# Substitutions in a nanobody against a toluene monooxygenase ferredoxin

The target is the ferredoxin subunit of the toluene monooxygenase system from Pseudomonadota.

Target sequence: MFTKVCDESEPREGKYEVVAVNRTLMLVVWPSGGRPRAFQGMCPHAREPLADARFDGRTLTCAHHDWEFDSDGGCIKGKRCTLAEYPLKIENGEVLIDTDGVSANYLS

Starting nanobody, numbered sequentially: EVQLVESGGGVVQPGGSLRLSCAASGFTLSKYIMYWYRQAAGIERELIASIYPKGYKFYVKSVKGRFTISRDNSENTMYLQMNSLRAEDTGLYYCAKDEIPSSVISDGLDAGYIYWGQGTLVTVSS

Folding the sequences together gives this model.
Amino acid sequence: MFTKVCDESEPREGKYEVVAVNRTLMLVVWPSGGRPRAFQGMCPHAREPLADARFDGRTLTCAHHDWEFDSDGGCIKGKRCTLAEYPLKIENGEVLIDTDGVSANYLS
Amino acid sequence: EVQLVESGGGVVQPGGSLRLSCAASGFTLSKYIMYWYRQAAGIERELIASIYPKGYKFYVKSVKGRFTISRDNSENTMYLQMNSLRAEDTGLYYCAKDEIPSSVISDGLDAGYIYWGQGTLVTVSS
């Protein structure tokens, strides 16, 4: 089920927003030259929020251990892992995310 | 047994402030993701703020900049400082806890049941 997380005016190209669906934190990331996409908001390694991460428009850098993730959510510095991606759509001025059937990725 | 007891609600004028407390017992508050929810009449409970074990704080847009979540681990108590209150902030305010510690759960979807307090009423009116 798609749930509103913010207005379509809130995401900005080259930036990210921290949003929530119920108790689930997520990032709405808009890479430079790309489109808004929704990724898990918790670090796969330490189960800590990615919310203070730096984003330069291409690479998301975790503030805790300097793990780096590319614009597709793939870990490029740290252990090999991927941020889970959630379906995102923009309808009637709203950003909507579907969390059904997608679980966040965590390292064992 | 897990208990969550909210207090500090009351009647306040627009622009005023209130501080809510959530006294926790039966668990160590700082090991869990803790939440504040509110419920206005005719609406489902909505998350308004959360605090994570390592101190990260999340706020929904409607309260960000006006409300501050915090905790005192020595008192096992969570707080919500509410400033610049508006009529739209009127409702029952609940503290809430995930069933299992954050070190075991993924971000809310797998957290099991949520435990609720009984709520404290905040009324913002002139």
């Amino acid at each position: 089920m798609f749930t509103k997380v913010c207005d379509e005016s809130e995401p900005r190209e080259g930036k990210y927003e921290v949003v929530a669906v119920n108790r689930t934190l997520m990032l709405v990331v808009w890479p430079s030259g790309g489109r808004p996409r929704a990724f898990q908001g918790m670090c796969p390694h330490a189960r800590e929020p990615l919310a203070d991460a730096r984003f330069d428009g291409r690479t998301l850098t975790c503030a805790h251990h300097d793990w780096e993730f590319d614009s597709d959510g793939g870990c490029i510095k740290g252990k090999r892992c991927t941020l889970a991606e959630y379906p995102l759509k923009i309808e009637n001025g709203e950003v909507l995310i579907d969390t059904d059937g997608v679980s966040a990725n965590y390292l064992s | 047994e897990v208990q969550l007891v909210e207090s500090g609600g009351g009647v306040v004028q627009p622009g005023g402030s209130l501080r809510l407390s959530c006294a926790a017992s039966g668990f160590t508050l700082s090991k869990y993701i803790m939440y504040w929810y509110r419920q206005a009449a005719g609406i489902e409970r909505e998350l308004i703020a959360s605090i994570y074990p390592k101190g990260y704080k999340f706020y929904v847009k409607s309260v960000k900049g006006r409300f501050t979540i915090s905790r005192d681990n020595s008192e096992n108590t969570m707080y919500l400082q509410m400033n610049s209150l508006r009529a739209e902030d009127t409702g029952l305010y609940y503290c809430a806890k995930d069933e299992i510690p954050s070190s075991v759960i993924s971000d809310g979807l797998d957290a099991g049941y949520i435990y609720w307090g009984q709520g404290t009423l905040v009324t913002v009116s002139s």

All structures and changes in binding described here are computed predictions, with no measurement to confirm them.

## 1. Tyr52→Ile

Computed binding goes down sharply from the starting design, which remains the current lead. In the binder's CDR2, Tyr52 rests against the target's Leu25, Met42 and Pro49; with isoleucine, the complex cannot be modelled reliably. Isoleucine is hydrophobic too, but is probably too short to cover this patch as a ring does.

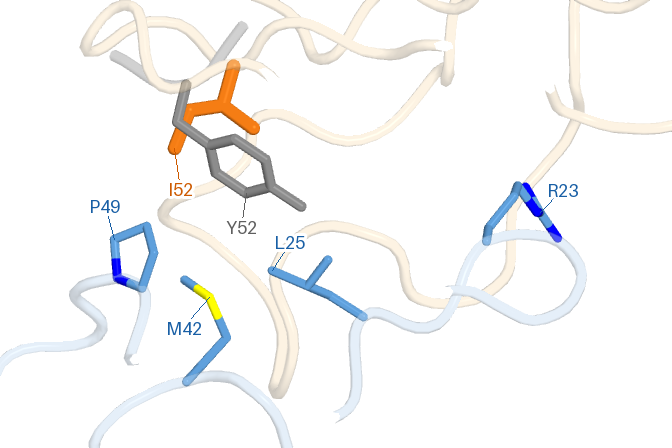
Tyr52→Ile, with the old side chain in gray, the new one in orange, and target Arg23, Leu25, Met42 and Pro49 in blue. Only one of the repeated predictions is pictured each time, with dashes for its possible hydrogen bonds; the discussion ignores those that don't recur across predictions.

## 2. Tyr52→Met + Phe58→Ile

This design is expected to be a much weaker binder than the current lead, and its placement is uncertain. It removes both the Tyr52 ring and that of Phe58, another CDR2 residue, which covers target Val18, Val19, Ala20 and Leu25. Aliphatic replacements may fit these nonpolar surfaces poorly, though neither substitution can be blamed alone.

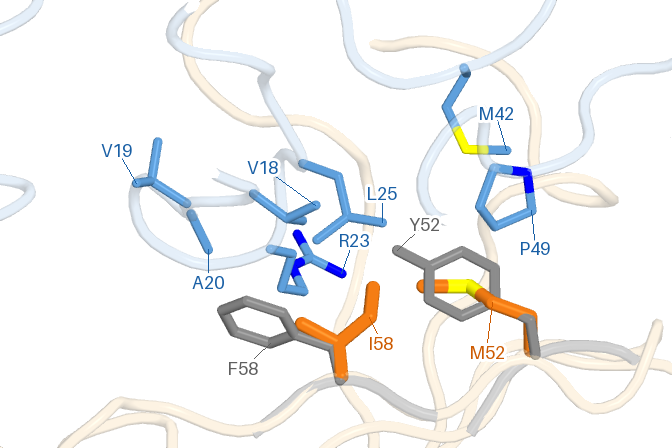
Tyr52→Met + Phe58→Ile, overlaid on the lead's pose, with target Val18, Val19, Ala20, Arg23, Leu25, Met42 and Pro49.

## 3. Tyr35→Asp

Computed binding drops steeply. Tyr35 in CDR1 lies against target Arg23, and the aspartate variant finds no dependable binding position. An acid near arginine looks attractive, but a carboxylate that sheds water without forming a well-aligned salt bridge can cost more than it returns, which may be the case here.

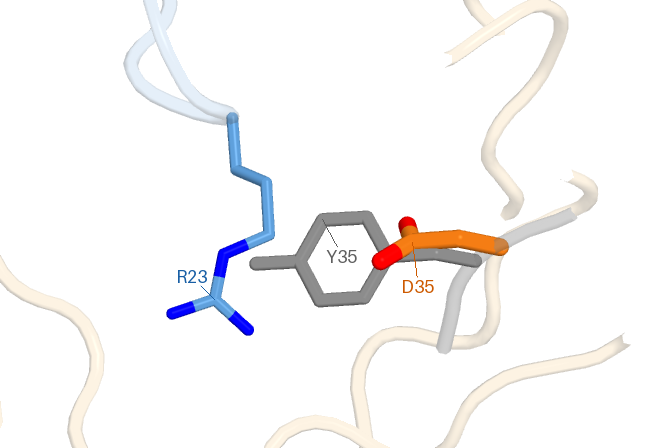
Tyr35→Asp beside target Arg23.

## 4. Asp98→Tyr

A far weaker binder is predicted. Asp98 in CDR3 forms a salt bridge with target Arg23, whereas tyrosine gives no trustworthy complex. The likely cause is loss of the charge pair, perhaps compounded by the ring's bulk.

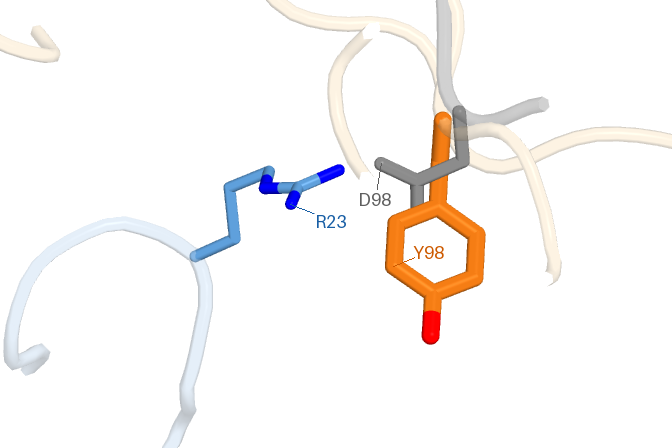
Asp98→Tyr, overlaid on the lead's pose, beside target Arg23.

## 5. Tyr35→Ala

Computed binding stays about level, and the current lead is kept. Alanine gives up the contact with target Arg23, the binder shifts, and its framework Tyr37 loses a hydrogen bond to target Asn22. Since the ring is dispensable, aspartate probably suffers here from its own charge.

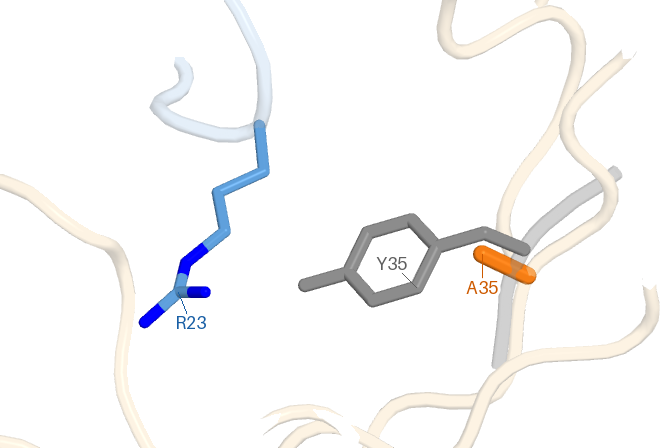
Tyr35→Ala beside target Arg23.

## 6. Phe58→Trp + Tyr113→Arg

Predicted binding is essentially unchanged, so neither substitution is carried forward. Trp58 still meets target Val18, Ala20 and Leu25 but misses Val19, while CDR3 position 113 only grazes target Arg23 with either side chain. Binder Leu47 gains contact with Arg23, but the Tyr37 hydrogen bond disappears, as does a salt bridge from binder Lys61 to target Glu10.

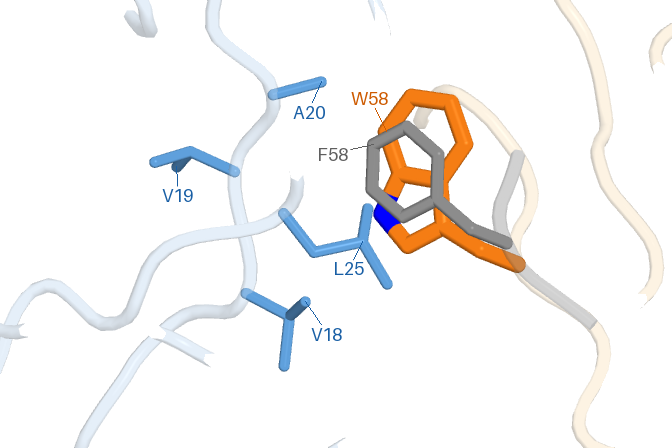
Phe58→Trp with target Val18, Val19, Ala20 and Leu25.

## 7. Phe58→Leu

This design is expected to bind about as well as the current lead, which stays. Of the ring's target partners, leucine retains only Leu25. The binder shifts, losing contacts made by its Tyr37, Lys61 and Asp98, while its Leu47, Ile100 and Ile105 reach target Arg23, Arg47 and Leu107, respectively. These gains may offset the losses.

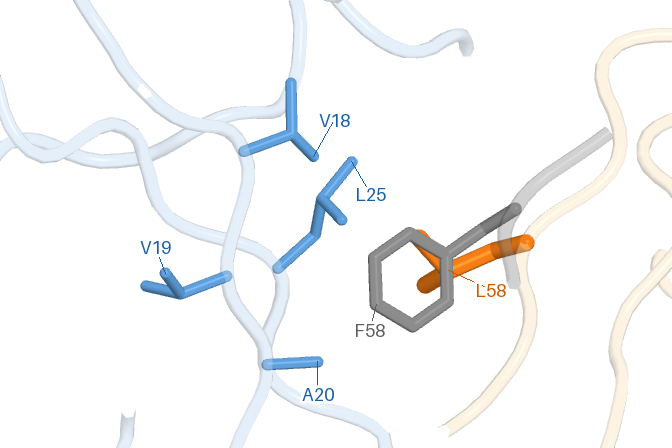
Phe58→Leu with target Val18, Val19, Ala20 and Leu25.

## 8. Tyr35→Glu + Asp107→Ile

Computed binding goes down a long way, and no reliable complex emerges. In the current lead, Tyr35 contacts target Arg23, while Asp107 in CDR3 just brushes target Tyr106. The result fits the idea that position 35 dislikes an acid, although the isoleucine could also contribute.

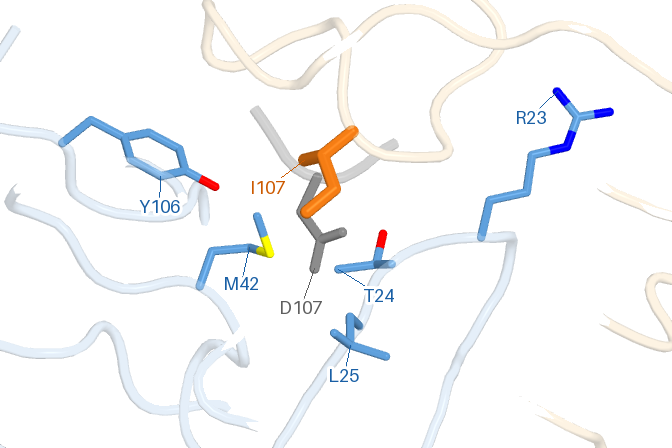
Asp107→Ile with target Arg23, Thr24, Leu25, Met42 and Tyr106.

## 9. Ser103→Lys

Computed binding holds steady, and serine is retained. Either side chain at this CDR3 position makes only glancing contact with target Arg47. The flexible lysine can presumably keep its charge in solvent, away from the arginine.

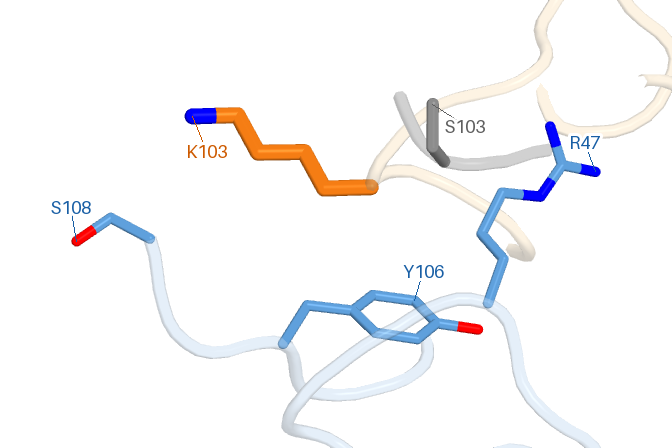
Ser103→Lys, with the old binder overlaid on the new pose, near target Arg47, Tyr106 and Ser108.

## 10. Lys54→Arg + Leu109→Gly

Computed binding goes up, and this design becomes the current lead. Lys54 in CDR2 forms a salt bridge with target Glu48. Arginine stays against Glu48 without that bridge, and also contacts and hydrogen-bonds to target His64, plausibly thanks to its longer reach and broad guanidinium group.

In CDR3, glycine removes Leu109's faint contacts with target Thr24, Tyr86 and Val102 and may let the loop relax. Binder Lys61 and Asp98 lose close packing with target Glu10 and Arg23, respectively. Either substitution, or both, could account for the gain.

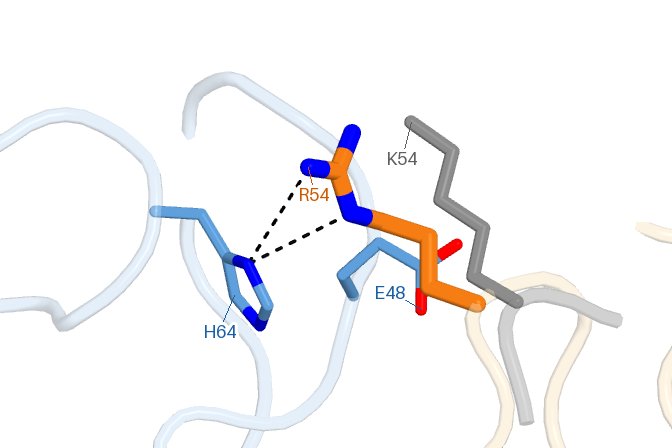
Lys54→Arg with target Glu48 and His64.

## 11. Phe58→Trp

Predicted binding is comparable to that of the new lead, so phenylalanine stays. Tryptophan keeps target Ala20 and Leu25 but leaves Val18 and Val19. As the binder shifts, its Tyr52 gains contact with Leu25 and its Ile105 makes a backbone hydrogen bond to target Arg47, while Arg54 loses packing against target His64. The larger ring seems merely to trade contacts.

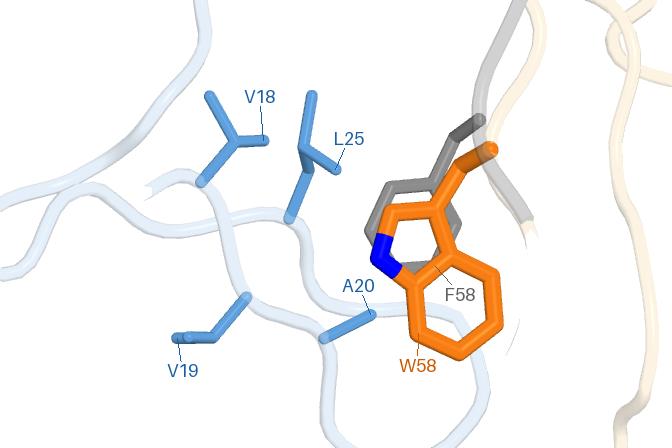
Phe58→Trp near target Val18, Val19, Ala20 and Leu25.

## 12. Ile114→Trp

The variant is expected to be a weaker binder and is set aside. Both side chains at this CDR3 position lie against target Arg23, so the contacts do not explain the decline. The bulky indole may simply fit less comfortably.

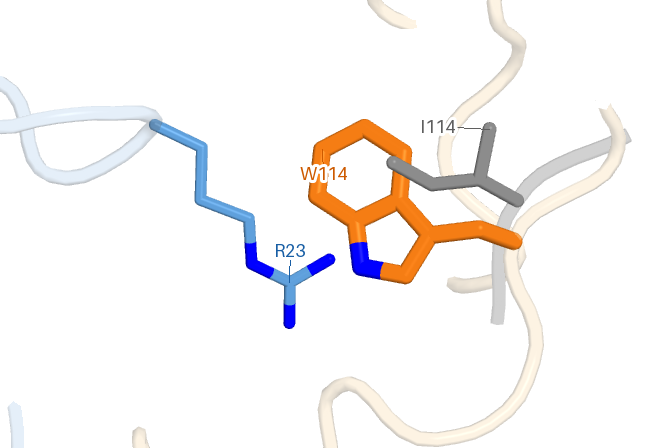
Ile114→Trp beside target Arg23.

## 13. Phe58→Arg

Computed binding falls far below that of the current lead, with no credible docked arrangement. Arginine would bring a charge onto the nonpolar strand residues that Phe58 covers, target Val18, Val19, Ala20 and Leu25. Since leucine and tryptophan are tolerated, hydrophobic character appears to matter more than exact size.

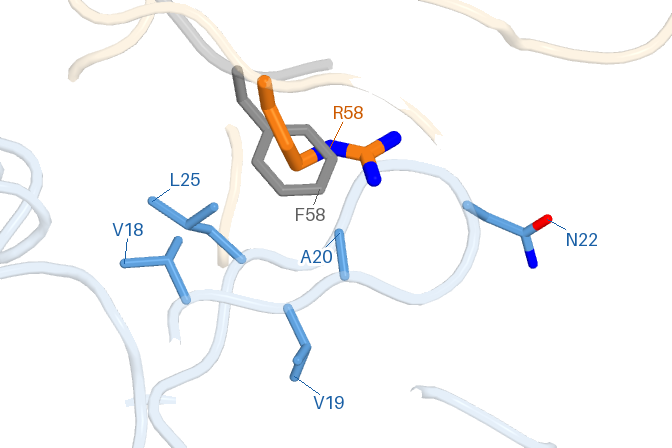
Phe58→Arg with target Val18, Val19, Ala20, Asn22 and Leu25.

## 14. Asp98→Gly + Asp110→Gly

A much weaker binder is expected, and its position on the target is unresolved. CDR3 loses Asp98, the salt-bridge partner of target Arg23, and Asp110, which only skims that residue. As in design 4, the missing bridge is a likely cause, though the second substitution and added loop flexibility may matter too.

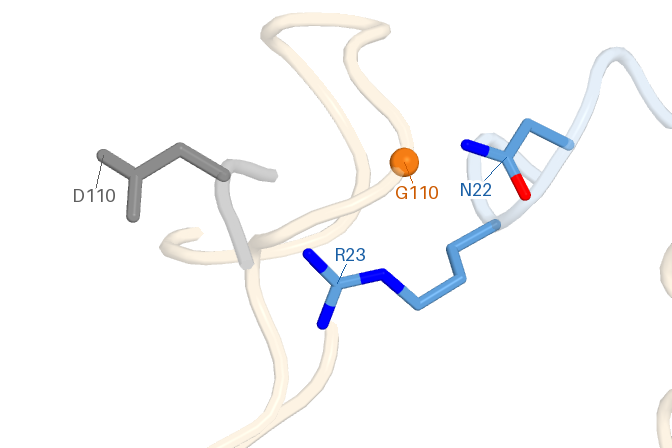
Asp110→Gly, overlaid on the lead's pose, with target Asn22 and Arg23.

## 15. Ser102→Ala

Computed binding rises, and Ala102 joins Arg54 and Gly109 in the current lead. This CDR3 position hardly contacts target Arg47 before or after. Binder Lys61 regains packing against target Glu10, while Tyr37 loses its hydrogen bond to target Asn22. These contacts offer no clear explanation; an effect on loop shape is possible.

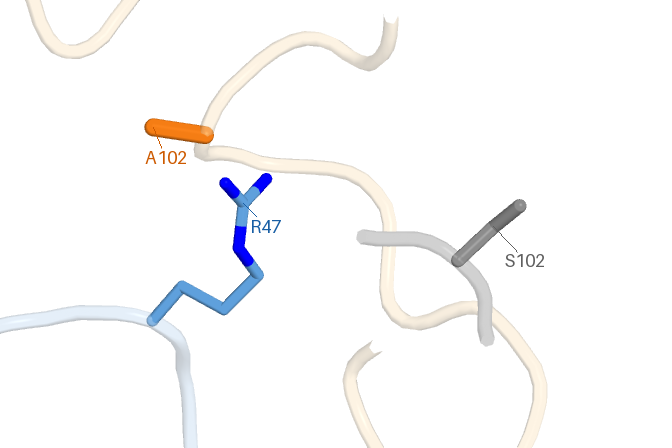
Ser102→Ala, with the old binder overlaid on the new pose, beside target Arg47.

## 16. Ala111→Tyr

This design is expected to be a stronger binder and takes over as the current lead. Ala111 in CDR3 lightly touches target Arg23 and Arg47; tyrosine makes similarly slight contact with Arg23, Met42 and Tyr106.

The larger changes lie elsewhere. Binder Tyr37 recovers its hydrogen bond to target Asn22, and Tyr52 gains contact with target Leu25. Target Arg47 exchanges a salt bridge with binder Asp98 and backbone hydrogen bonds with Ile100 and Pro101 for a backbone hydrogen bond with Ile105. The tyrosine may therefore act indirectly, by reseating CDR3.

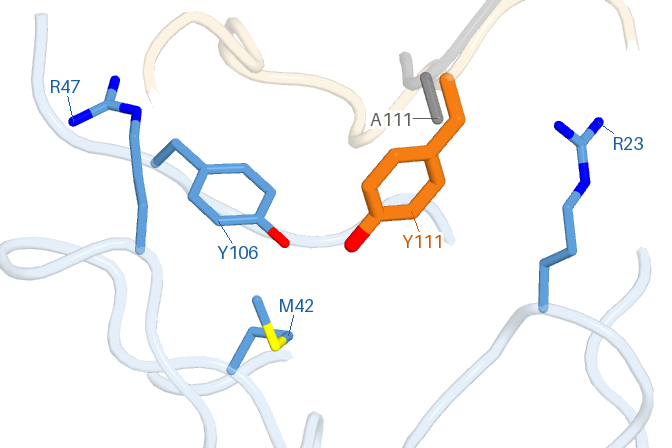
Ala111→Tyr with target Arg23, Met42, Arg47 and Tyr106.

## What the target favors

The best design combines Lys54→Arg + Ser102→Ala + Leu109→Gly + Ala111→Tyr. It is expected to be a much stronger binder than the start, and its interface is modelled with confidence.

Final sequence: EVQLVESGGGVVQPGGSLRLSCAASGFTLSKYIMYWYRQAAGIERELIASIYPRGYKFYVKSVKGRFTISRDNSENTMYLQMNSLRAEDTGLYYCAKDEIPASVISDGGDYGYIYWGQGTLVTVSS

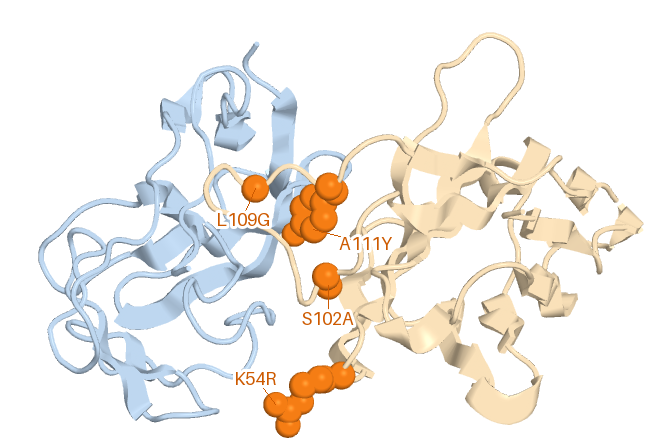
The final complex, with the target in pale blue, the binder in pale orange and the side chains that differ from the start as orange spheres.

The predictions favor a hydrophobic CDR2 face: Tyr52 over target Leu25, Met42 and Pro49, Tyr56 over Pro49 and Ala51, and Phe58 over Val18 to Ala20 and Leu25. Position 52 appears to need its ring, whereas 58 also accepts leucine or tryptophan.

Target Arg23 is the other focus. It pairs with binder Asp98, hydrogen-bonds to the Gly112 backbone, and lies against Ile114 and Tyr35, where alanine is also tolerated. Around this core, binder Tyr37 hydrogen-bonds to target Asn22, Lys61 pairs with target Asp7 and Glu10, and CDR3 residues Ile105, Asp107 and Gly108 hydrogen-bond to target Arg47, Tyr106 and Ala104, respectively.

At the edges, the predictions favor binder Ala102, Tyr111, and Arg54 together with Gly109, although Arg54 retains only its contact with target Glu48 in the final model. They argue against an acid at binder position 35, an aliphatic residue at 52, arginine at 58, tryptophan at 114, and removing the acid at 98.